# A minibinder for a DUF4178 domain-containing protein

The target was a DUF4178 domain-containing protein from Micromonosporaceae.

Target sequence: MTAAHALGSAFLIDGRRWTVQARLDAVSTTQRWSEYLMAGDGQYTWLAVELLPTGAQTAQWQRCDARELGFDPAAPGIGGVPLREVERDSARYTVVGDLAGQLGADREGVLHFVDYVGDGIRAATEWFSEDGPVWLGYRREHHDPAAITPL

Starting binder sequence: RILAALAKLIQNAPPDAKEEIVEELEEIAEEYGADDASERVERVVEEGGDREEIFEALAEFLAEIDSYDPWDDLEDILEKYL

Computed backbone of the complex, before any changes:
């Protein structure tokens, strides 16, 4: 079992230094994961960490308000690539650190999500309230797992 | 989310697709020198295991391979059989 990364921890991601500014920890009936808001050079990015009994898988994600990309859940797609839903569920979550408006989440609650797969793309939507924004996360399917290194 | 999605896909797949997916997992295990890593997945699928049982078998598959490289191969299976 991999320990959670503390606020202020540093990572090298594609040769750039990022530090953990916030961490969201989520648990559902079947799975556990963390989402880290990373800060570096006046910018933000996200790391998602899936936790397994025998280790963890970490990936970098881009994230935005789904409306900024015109995302339509009735015909989901990104950049002309169609997406297919592979899972949807809810999870309890907690937050430590400063989200800096990069999610509209309270310090704890229930999040809802839909996971998608497209040709060469992984995507997910998450939302934290019925009236709030839907957050769209996405990444390329094929990535170098060694590109993300804790310092 | 990847592993839970894959477990759901396998549970719901028709029998011929279930067999093909298990064969692909066996090929992945062999590629990493861990020929036996897929044995629990195969057994659970043959016995009609539920999503949670398949999820646990997939987690053991990854643990026996002891590498993060197979994650891309698992994502390819999701895309191929969805």
């Amino acid at each position: 079992m991999t320990a959670a990364h503390a606020l202020g921890s540093a990572f090298l991601i594609d040769g750039r230094r990022w530090t953990v500014q916030a961490r969201l920890d989520a648990v559902s009936t079947t799975q556990r994961w963390s989402e880290y808001l990373m800060a570096g050079d006046g910018q933000y990015t996200w790391l998602a960490v899936e936790l397994l009994p025998t280790g963890a898988q970490t990936a970098q994600w881009q994230r935005c308000d789904a409306r900024e990309l015109g995302f339509d859940p009735a015909a989901p797609g990104i950049g002309g690539v169609p997406l297919r839903e592979v899972e949807r569920d809810s999870a309890r979550y907690t937050v430590v650190g400063d989200l800096a408006g990069q999610l509209g989440a309270d310090r704890e609650g229930v999040l809802h999500f839909v996971d998608y797969v497209g040709d060469g793309i992984r995507a997910a939507t998450e939302w934290f309230s019925e009236d709030g924004p839907v957050w769209l996360g996405y990444r390329r399917e094929h990535h170098d797992p060694a590109a993300i290194t804790p310092l | 989310r990847i592993l839970a999605a894959l477990a759901k896909l396998i549970q719901n797949a028709p029998p011929d697709a279930k067999e093909e997916i298990v064969e692909e997992l066996e090929e992945i295990a062999e590629e990493y020198g861990a020929d036996d890593a897929s044995e629990r997945v195969e057994r659970v699928v043959e016995e009609g295991g539920d999503r949670e049982e398949i999820f646990e078998a997939l987690a053991e598959f990854l643990a026996e391979i002891d590498s993060y490289d197979p994650w891309d191969d698992l994502e390819d299976i999701l895309e191929k059989y969805l």

All structures and binding effects described here, however plausible, were computed rather than measured.

## 1. I2L and L3V

The outcome of I2L and L3V was a large predicted gain in binding. Both sites lay at the start of the binder's first helix. Leu2 kept the backbone hydrogen bond to target Glu50, while the shorter Val3 still rested against target Leu52 and added its own backbone bond to Glu50. Binder Phe55 and Ala59 also settled onto Leu52, and Ala59 formed a backbone bond to target Thr54, although binder Leu82 lost one to target Arg84. The helices may have seated more closely, but neither replacement could be credited alone. This variant became the running best.

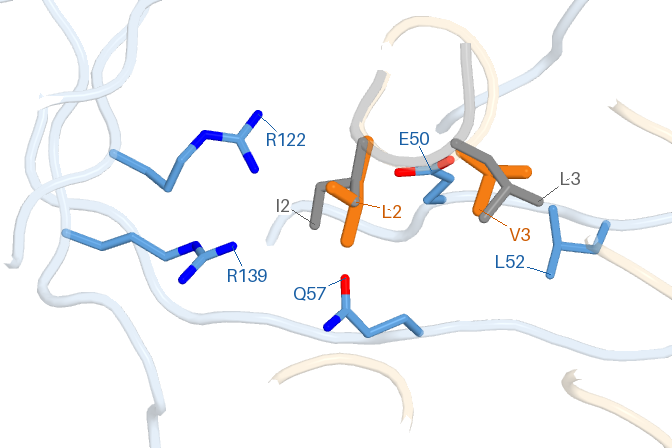
I2L and L3V near target Glu50 and Leu52, with old side chains in gray, new ones in orange and target residues in blue. Here and below, any dashes link polar atoms that lie close in one sampled model; a bond that most other predictions lack is treated as absent in the text.

## 2. R51N

Under R51N, predicted binding was much worse. Arg51, in the binder's fourth helix, had formed a salt bridge with target Glu87. Asparagine is shorter and uncharged, and no reliable pose emerged with it. The ion pair probably helped to orient the binder, and Arg51 was retained.

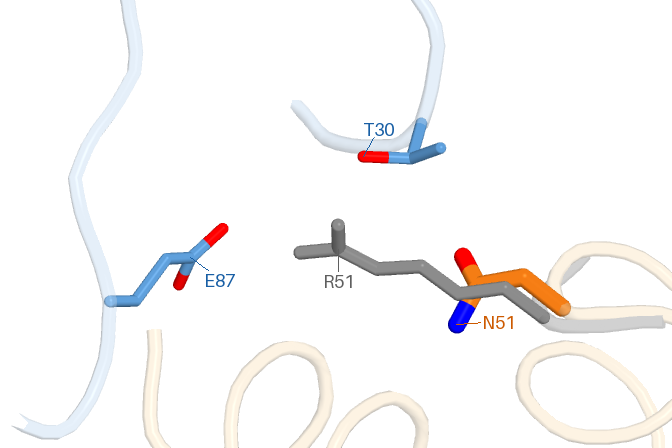
R51N laid onto the earlier design's pose, with target Thr30 and Glu87.

## 3. R1M

In the presence of R1M, modelled binding appeared greatly diminished. Arg1, at the binder's N-terminus, had formed salt bridges with target Glu35, Asp115 and Glu126, lain against Trp33, Phe113 and Asp115, and made backbone hydrogen bonds to Gln31 and Glu50. With methionine, the complex could not be modelled with confidence. A long, flexible side chain was apparently not enough in this acidic pocket, and the replacement was discarded.

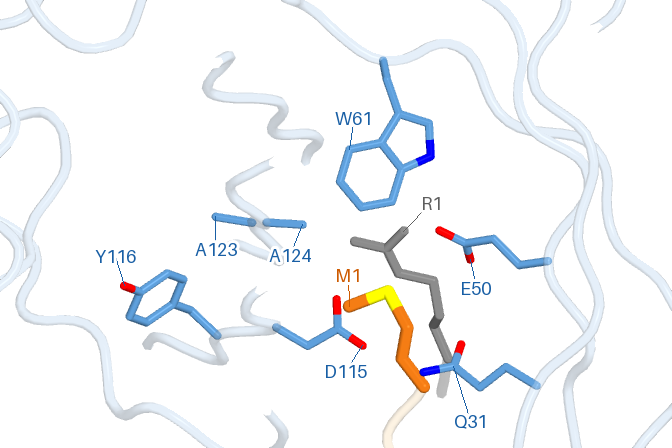
R1M with target Gln31, Glu50 and Asp115.

## 4. R51D and W71N

For R51D with W71N, the model gave severely impaired binding. Binder Asp51 put a negative charge where arginine had paired with target Glu87, and it found no stable partner. Trp71, in the binder's fifth helix, had covered target Glu50, Leu52 and Gln57. The much smaller Asn71 instead hydrogen-bonded to the backbone of target Arg88, in a different pose. Losing Arg51 had already been costly alone, so the tryptophan's share remained unknown. Neither replacement was kept.

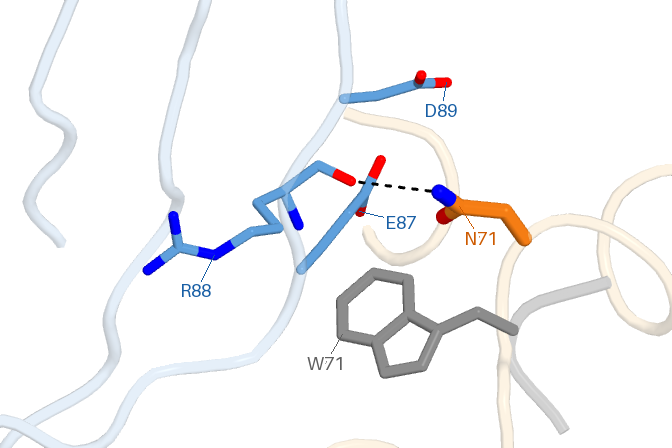
W71N near target Glu87, Arg88 and Asp89, with the old binder laid onto the new pose.

## 5. R1V and A59H

Carrying R1V and A59H, the binder was predicted to bind far worse than the running best, and its placement was uncertain. Valine could not supply the salt bridges of binder Arg1. In the fourth helix, Ala59 had sat against target Leu52 and Thr54, where histidine may have been too bulky. The loss of arginine could have explained the result by itself, and the pair was dropped.

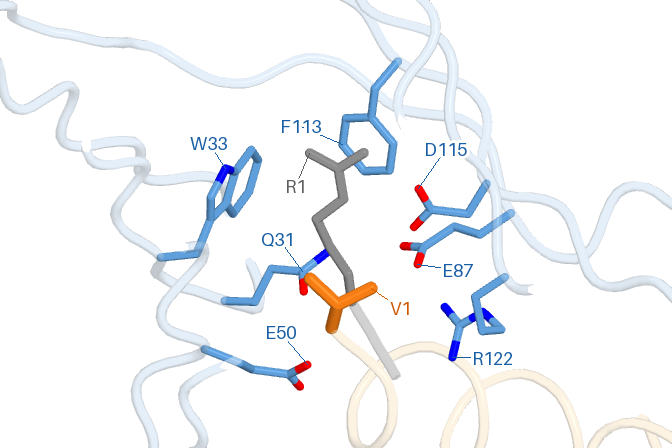
R1V laid onto the earlier design's pose, with target Trp33, Phe113 and Asp115.

## 6. R1S

It would seem that R1S left predicted affinity far lower. No dependable pose was found. Serine can form hydrogen bonds, but it lacks both the charge that matched the target's carboxylates and the length that let binder Arg1 lie against target Trp33 and Phe113. The running best was unchanged.

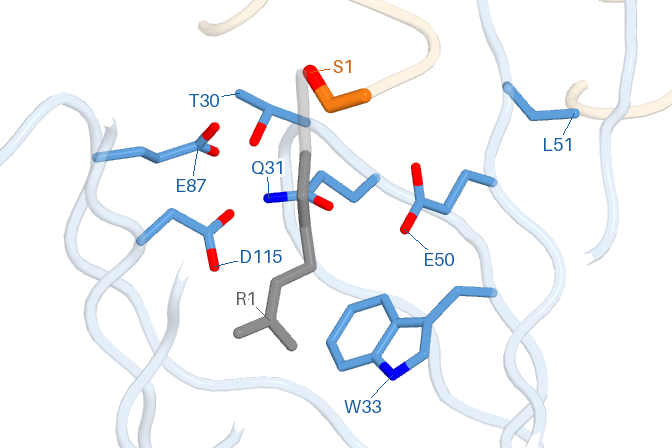
R1S with target Gln31, Trp33, Glu50 and Asp115.

## 7. R1Q and E79H

The outcome of R1Q and E79H was a large loss of predicted binding, with no convincing pose. Glutamine offered reach and polarity at binder position 1, but no charge. Glu79, in the binder's fifth helix, had touched target Val117 and made a backbone hydrogen bond to Arg84, while lying near the like charges of Asp119 and Glu141. Any effect of histidine there could not be separated from the loss of Arg1. Both replacements were set aside.

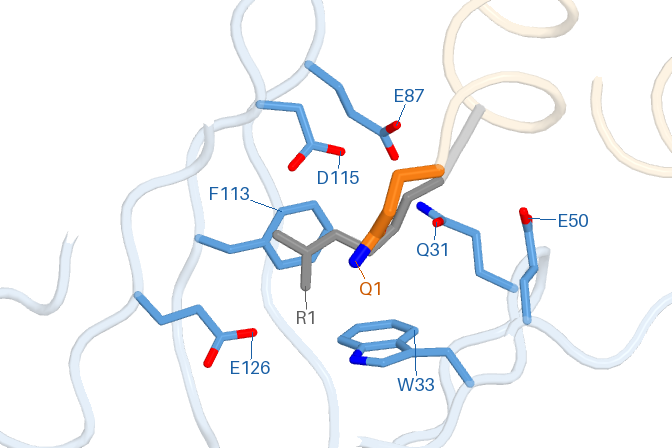
R1Q with target Trp33, Phe113, Asp115 and Glu126.

## 8. E79M

Under E79M, computed binding was worse. Binder Met79 kept the backbone bond to target Arg84 and the contact with Val117, extended to Gly118, and removed the negative charge near Asp119 and Glu141. Binder Leu82 also regained its backbone bond to Arg84. These favorable-looking contacts did not explain the decline, though a hydrophobic side chain may have been ill suited to such polar surroundings. Glu79 stayed.

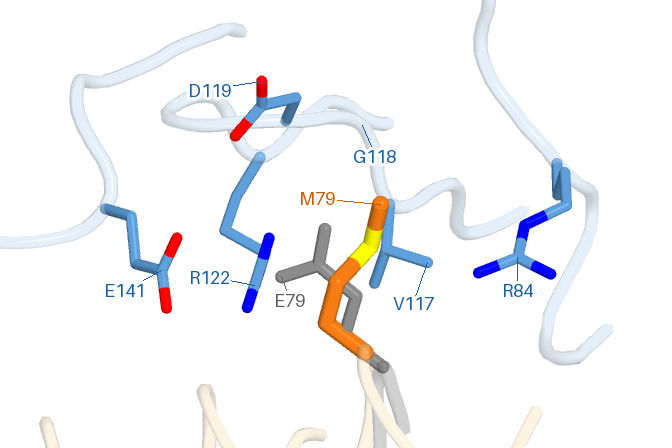
E79M with target Arg84, Val117, Gly118, Asp119 and Glu141.

## 9. L62M

In the presence of L62M, predicted binding appeared diminished. In the binder's fourth helix, leucine and methionine alike only grazed target Leu52, but nearby binder Ala59 lost its contact with that residue. The effect may therefore have been indirect, with the branched leucine better supporting the helix's position. Leu62 was retained.

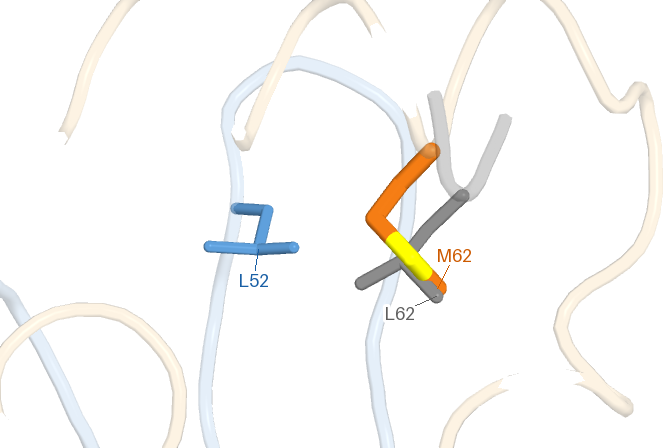
L62M beside target Leu52.

## 10. D72N

For D72N, the model gave improved binding. In the binder's fifth helix, Asn72 lay against target His142 as aspartate had, and binder Asp76, a turn further along, now packed against that histidine too. The replacement preserved shape while removing a negative charge, which may have eased repulsion in an acidic stretch of binder facing the loop that held target Glu141. This variant became the running best.

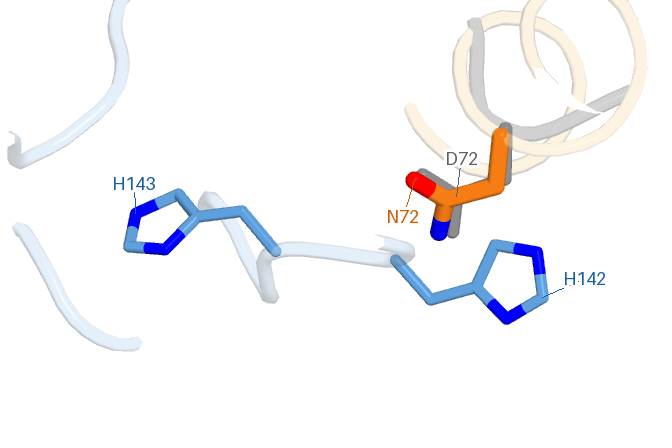
D72N with target His142 and His143.

## 11. L2H and A5L

Carrying L2H and A5L, the binder was expected to bind much worse than the running best. In its first helix, Leu2 had made a backbone bond to target Glu50, and Ala5 had nestled against target Val86. The variant had no trustworthy pose. Histidine may have disturbed the packing around position 2, or leucine may have crowded Val86, but the two effects were not separated. Neither replacement was kept.

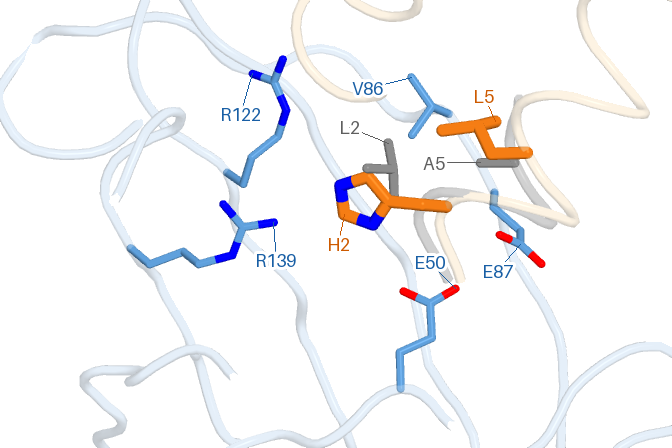
L2H and A5L with target Glu50, Val86 and Glu87.

## 12. E79Q

It would seem that E79Q left predicted affinity about where it was. Binder Gln79 still touched target Val117, now packed against Glu141, and hydrogen-bonded to the backbone of Gly118. However, its backbone bond to Arg84 disappeared, as did the one from binder Ala59 to target Thr54. Gains and losses may have cancelled. As with methionine, removing this negative charge brought no net benefit, and Glu79 remained.

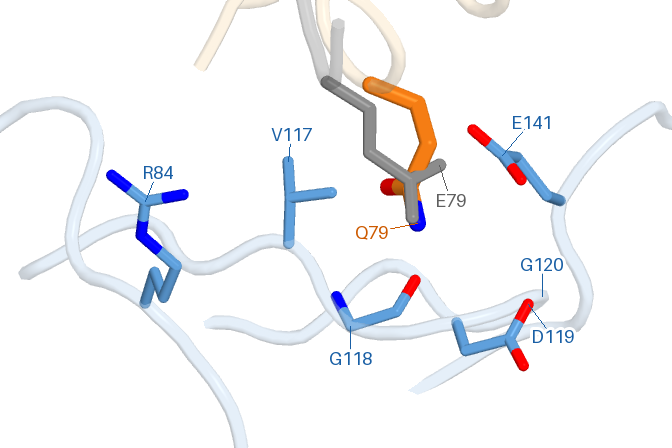
E79Q with target Arg84, Val117, Gly118 and Glu141.

## 13. R1H

The outcome of R1H was a steep loss of predicted binding. Binder His1 kept the backbone bond to target Gln31, lay against Trp33, Phe113 and Asp115, and hydrogen-bonded to Asp115. The salt bridges and the backbone bond to Glu50 were gone, and the binder's fifth helix lost contacts with target Glu50 and His142. Because the residue's packing survived, the result pointed to arginine's charge and reach as the likely requirement. Arg1 was retained.

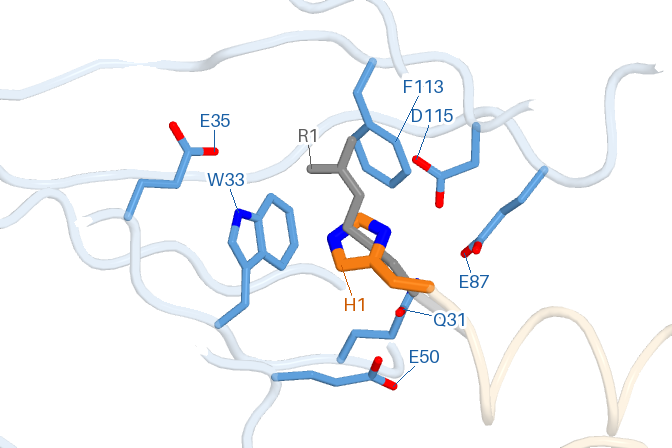
R1H with target Gln31, Trp33, Glu35, Phe113 and Asp115.

## 14. E75S

Under E75S, modelled binding was far worse. Glu75, in the binder's fifth helix, had formed salt bridges with target Arg122 and Arg139 and a hydrogen bond to the backbone of His142. Ser75 instead touched and hydrogen-bonded to target Glu141. Binder Glu79 gained contacts with target Gly118 and Asp119, but these apparently could not make up for leaving the arginines without their acidic partner. The replacement was discarded.

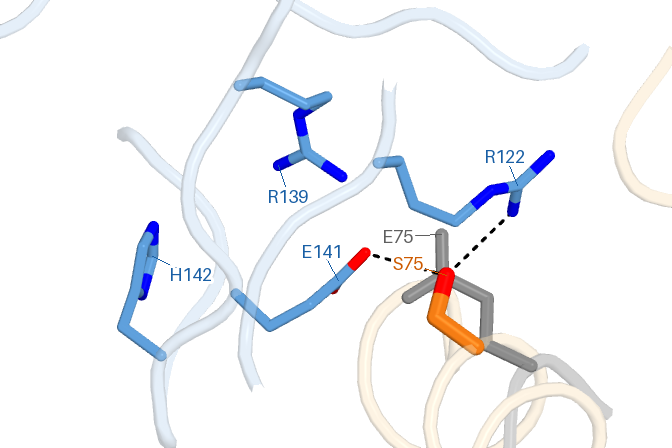
E75S with target Arg122, Arg139, Glu141 and His142.

## 15. E75R

In the presence of E75R, predicted binding appeared sharply diminished. Binder Arg75 formed a salt bridge with target Glu141, bonded to the backbone of Gly118, and lay against Val117, Gly120 and Arg122. The pose shifted, however: binder Leu2 and Val3 lost their backbone bonds to target Glu50, and Arg1 lost its salt bridge to Glu35. Together with the serine variant, this suggested that the site needed a carboxylate facing Arg122 and Arg139. Glu75 stayed.

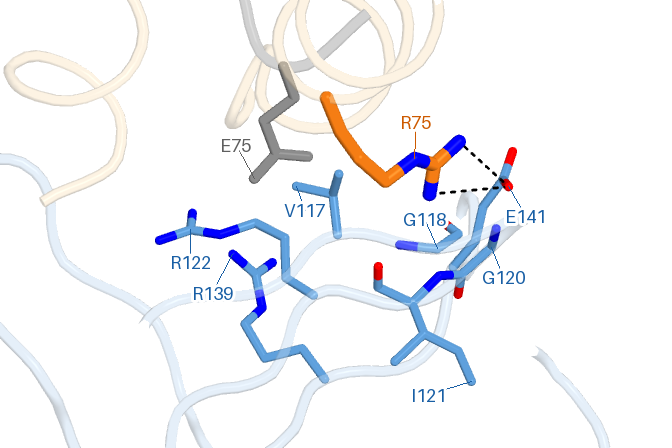
E75R with target Val117, Gly118, Arg122, Arg139 and Glu141.

## 16. L82A

For L82A, the model gave improved binding. Leu82, at the binder's C-terminus, had rested on target Arg84 and Val86. Alanine gave up that packing but made a backbone hydrogen bond to Arg84. Binder Glu79 left target Val117, contacting Glu141 and bonding to the backbone of Gly120. The smaller side chain may have let the end of the chain settle more comfortably. This variant became the running best.

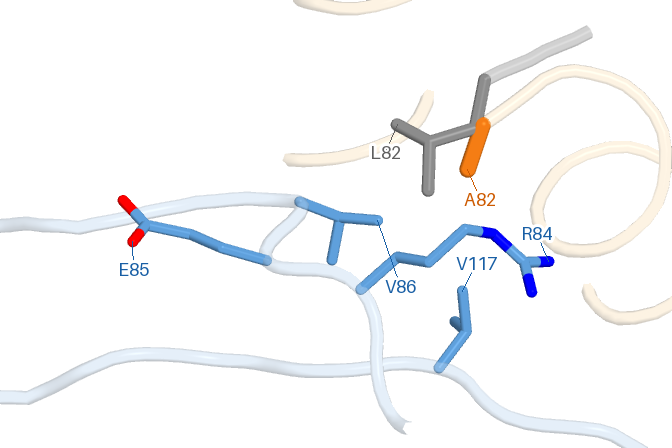
L82A with target Arg84, Val86 and Val117.

## 17. K8L and N72H

Carrying K8L and N72H, the binder was predicted to bind far worse than the running best. Lys8, in its first helix, had formed a salt bridge with target Glu87, while Asn72 had touched target His142 and bonded to the backbone of His143. The variant adopted another pose, with Leu8 against target Leu52 and His72 lacking any lasting contact. Either loss could have unseated the binder, and both replacements were dropped.

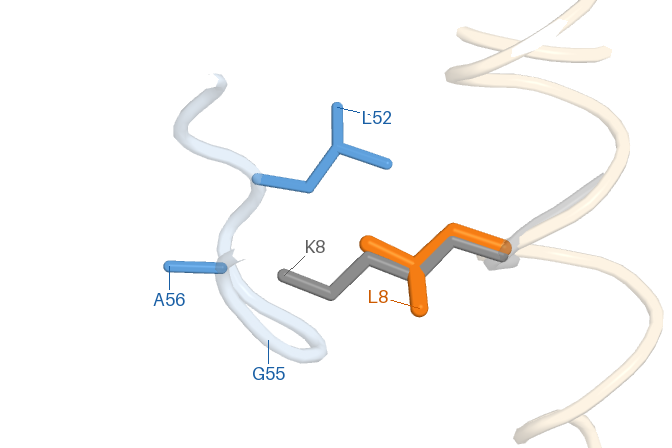
K8L near target Leu52, Gly55 and Ala56, with the old binder laid onto the new pose.

## 18. V3R

It would seem that V3R left computed affinity much lower. Binder Val3 had made a backbone hydrogen bond to target Glu50, close to Leu52. Although arginine might in principle pair with that glutamate, no reliable pose emerged. A long, charged side chain probably fitted poorly in a space that had accepted leucine and valine. Val3 was retained.

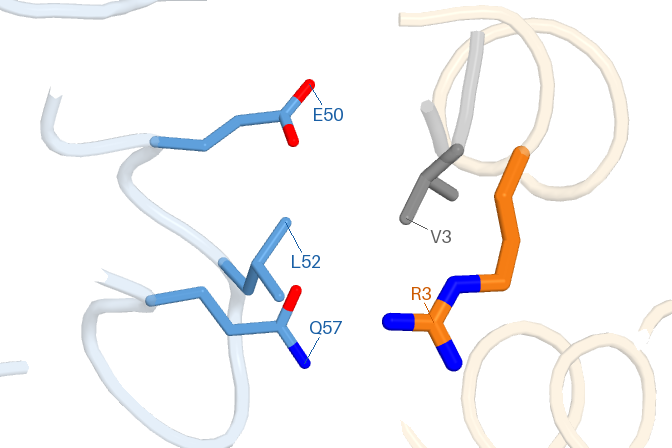
V3R with target Glu50, Leu52 and Gln57.

## 19. R1I and A63R

The outcome of R1I and A63R was a large predicted loss of binding. Binder Ile1 kept the backbone bond to target Gln31 and touched Trp33 and Glu50, but lost the salt bridges to Asp115 and Glu126. In the fourth helix, Arg63 lay against target Thr54 as alanine had. Binder Val3 and Ala4 gained contacts around target Glu50, while Ala5, Phe55 and Trp71 lost contacts. Earlier variants made the missing Arg1 the likelier cause, although A63R was not tested alone. Neither replacement was kept.

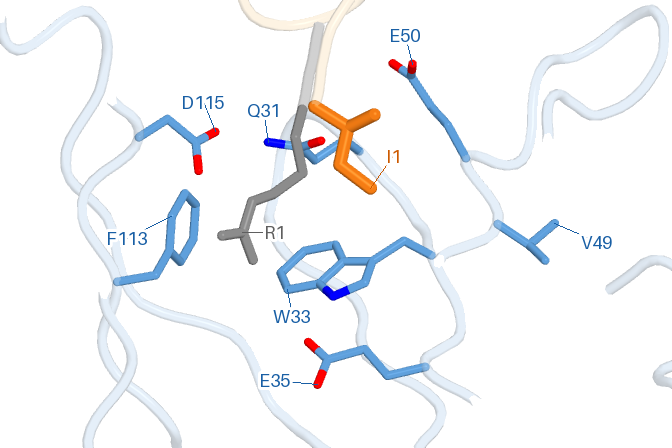
R1I with target Gln31, Trp33, Glu50 and Asp115.

## The final design and what the target favored

The best design overall was variant 16, which carried I2L, L3V, D72N and L82A. It was predicted to bind far better than the starting design, and its interface was modelled with confidence.

Final binder sequence: RLVAALAKLIQNAPPDAKEEIVEELEEIAEEYGADDASERVERVVEEGGDREEIFEALAEFLAEIDSYDPWNDLEDILEKYA

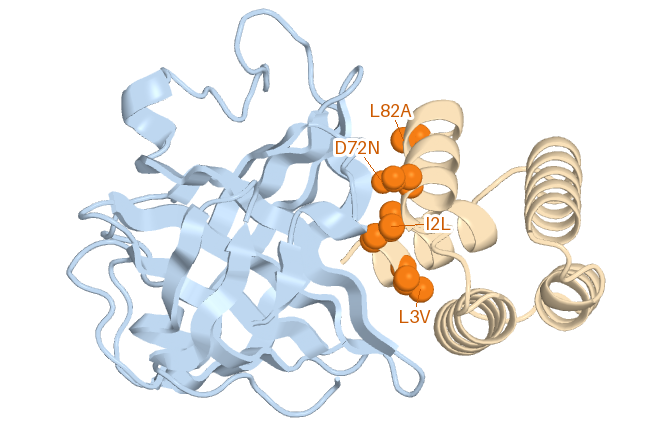
The final complex, with the target in pale blue, the binder in pale orange and the side chains that differ from the start as orange spheres.

The predictions favored a binder anchored by complementary charges. Binder Arg1 occupied the pocket formed by target Trp33, Phe113, Asp115 and Glu126, and no replacement tried there was tolerated. Binder Glu75 paired with target Arg122 and Arg139, and binder Arg51 with target Glu87. Lys8 also paired with Glu87, though its contribution was not isolated.

Around these anchors, the favored design had leucine and valine at binder positions 2 and 3, with their backbones bonded to target Glu50. Its aromatic Phe55 and Trp71 and small Ala59 covered target Leu52, while Ala5 and Leu78 met Val86, although these were not tested individually. The models preferred neutral asparagine to aspartate at binder position 72, and alanine to leucine at 82. Position 79 accepted either polar residue, glutamate or glutamine.

The predictions argued against removing or reversing the anchoring charges, placing arginine at binder position 3, or using methionine at 62 or 79. New local contacts did not make up for losing the salt bridges that appeared to hold the binder in place.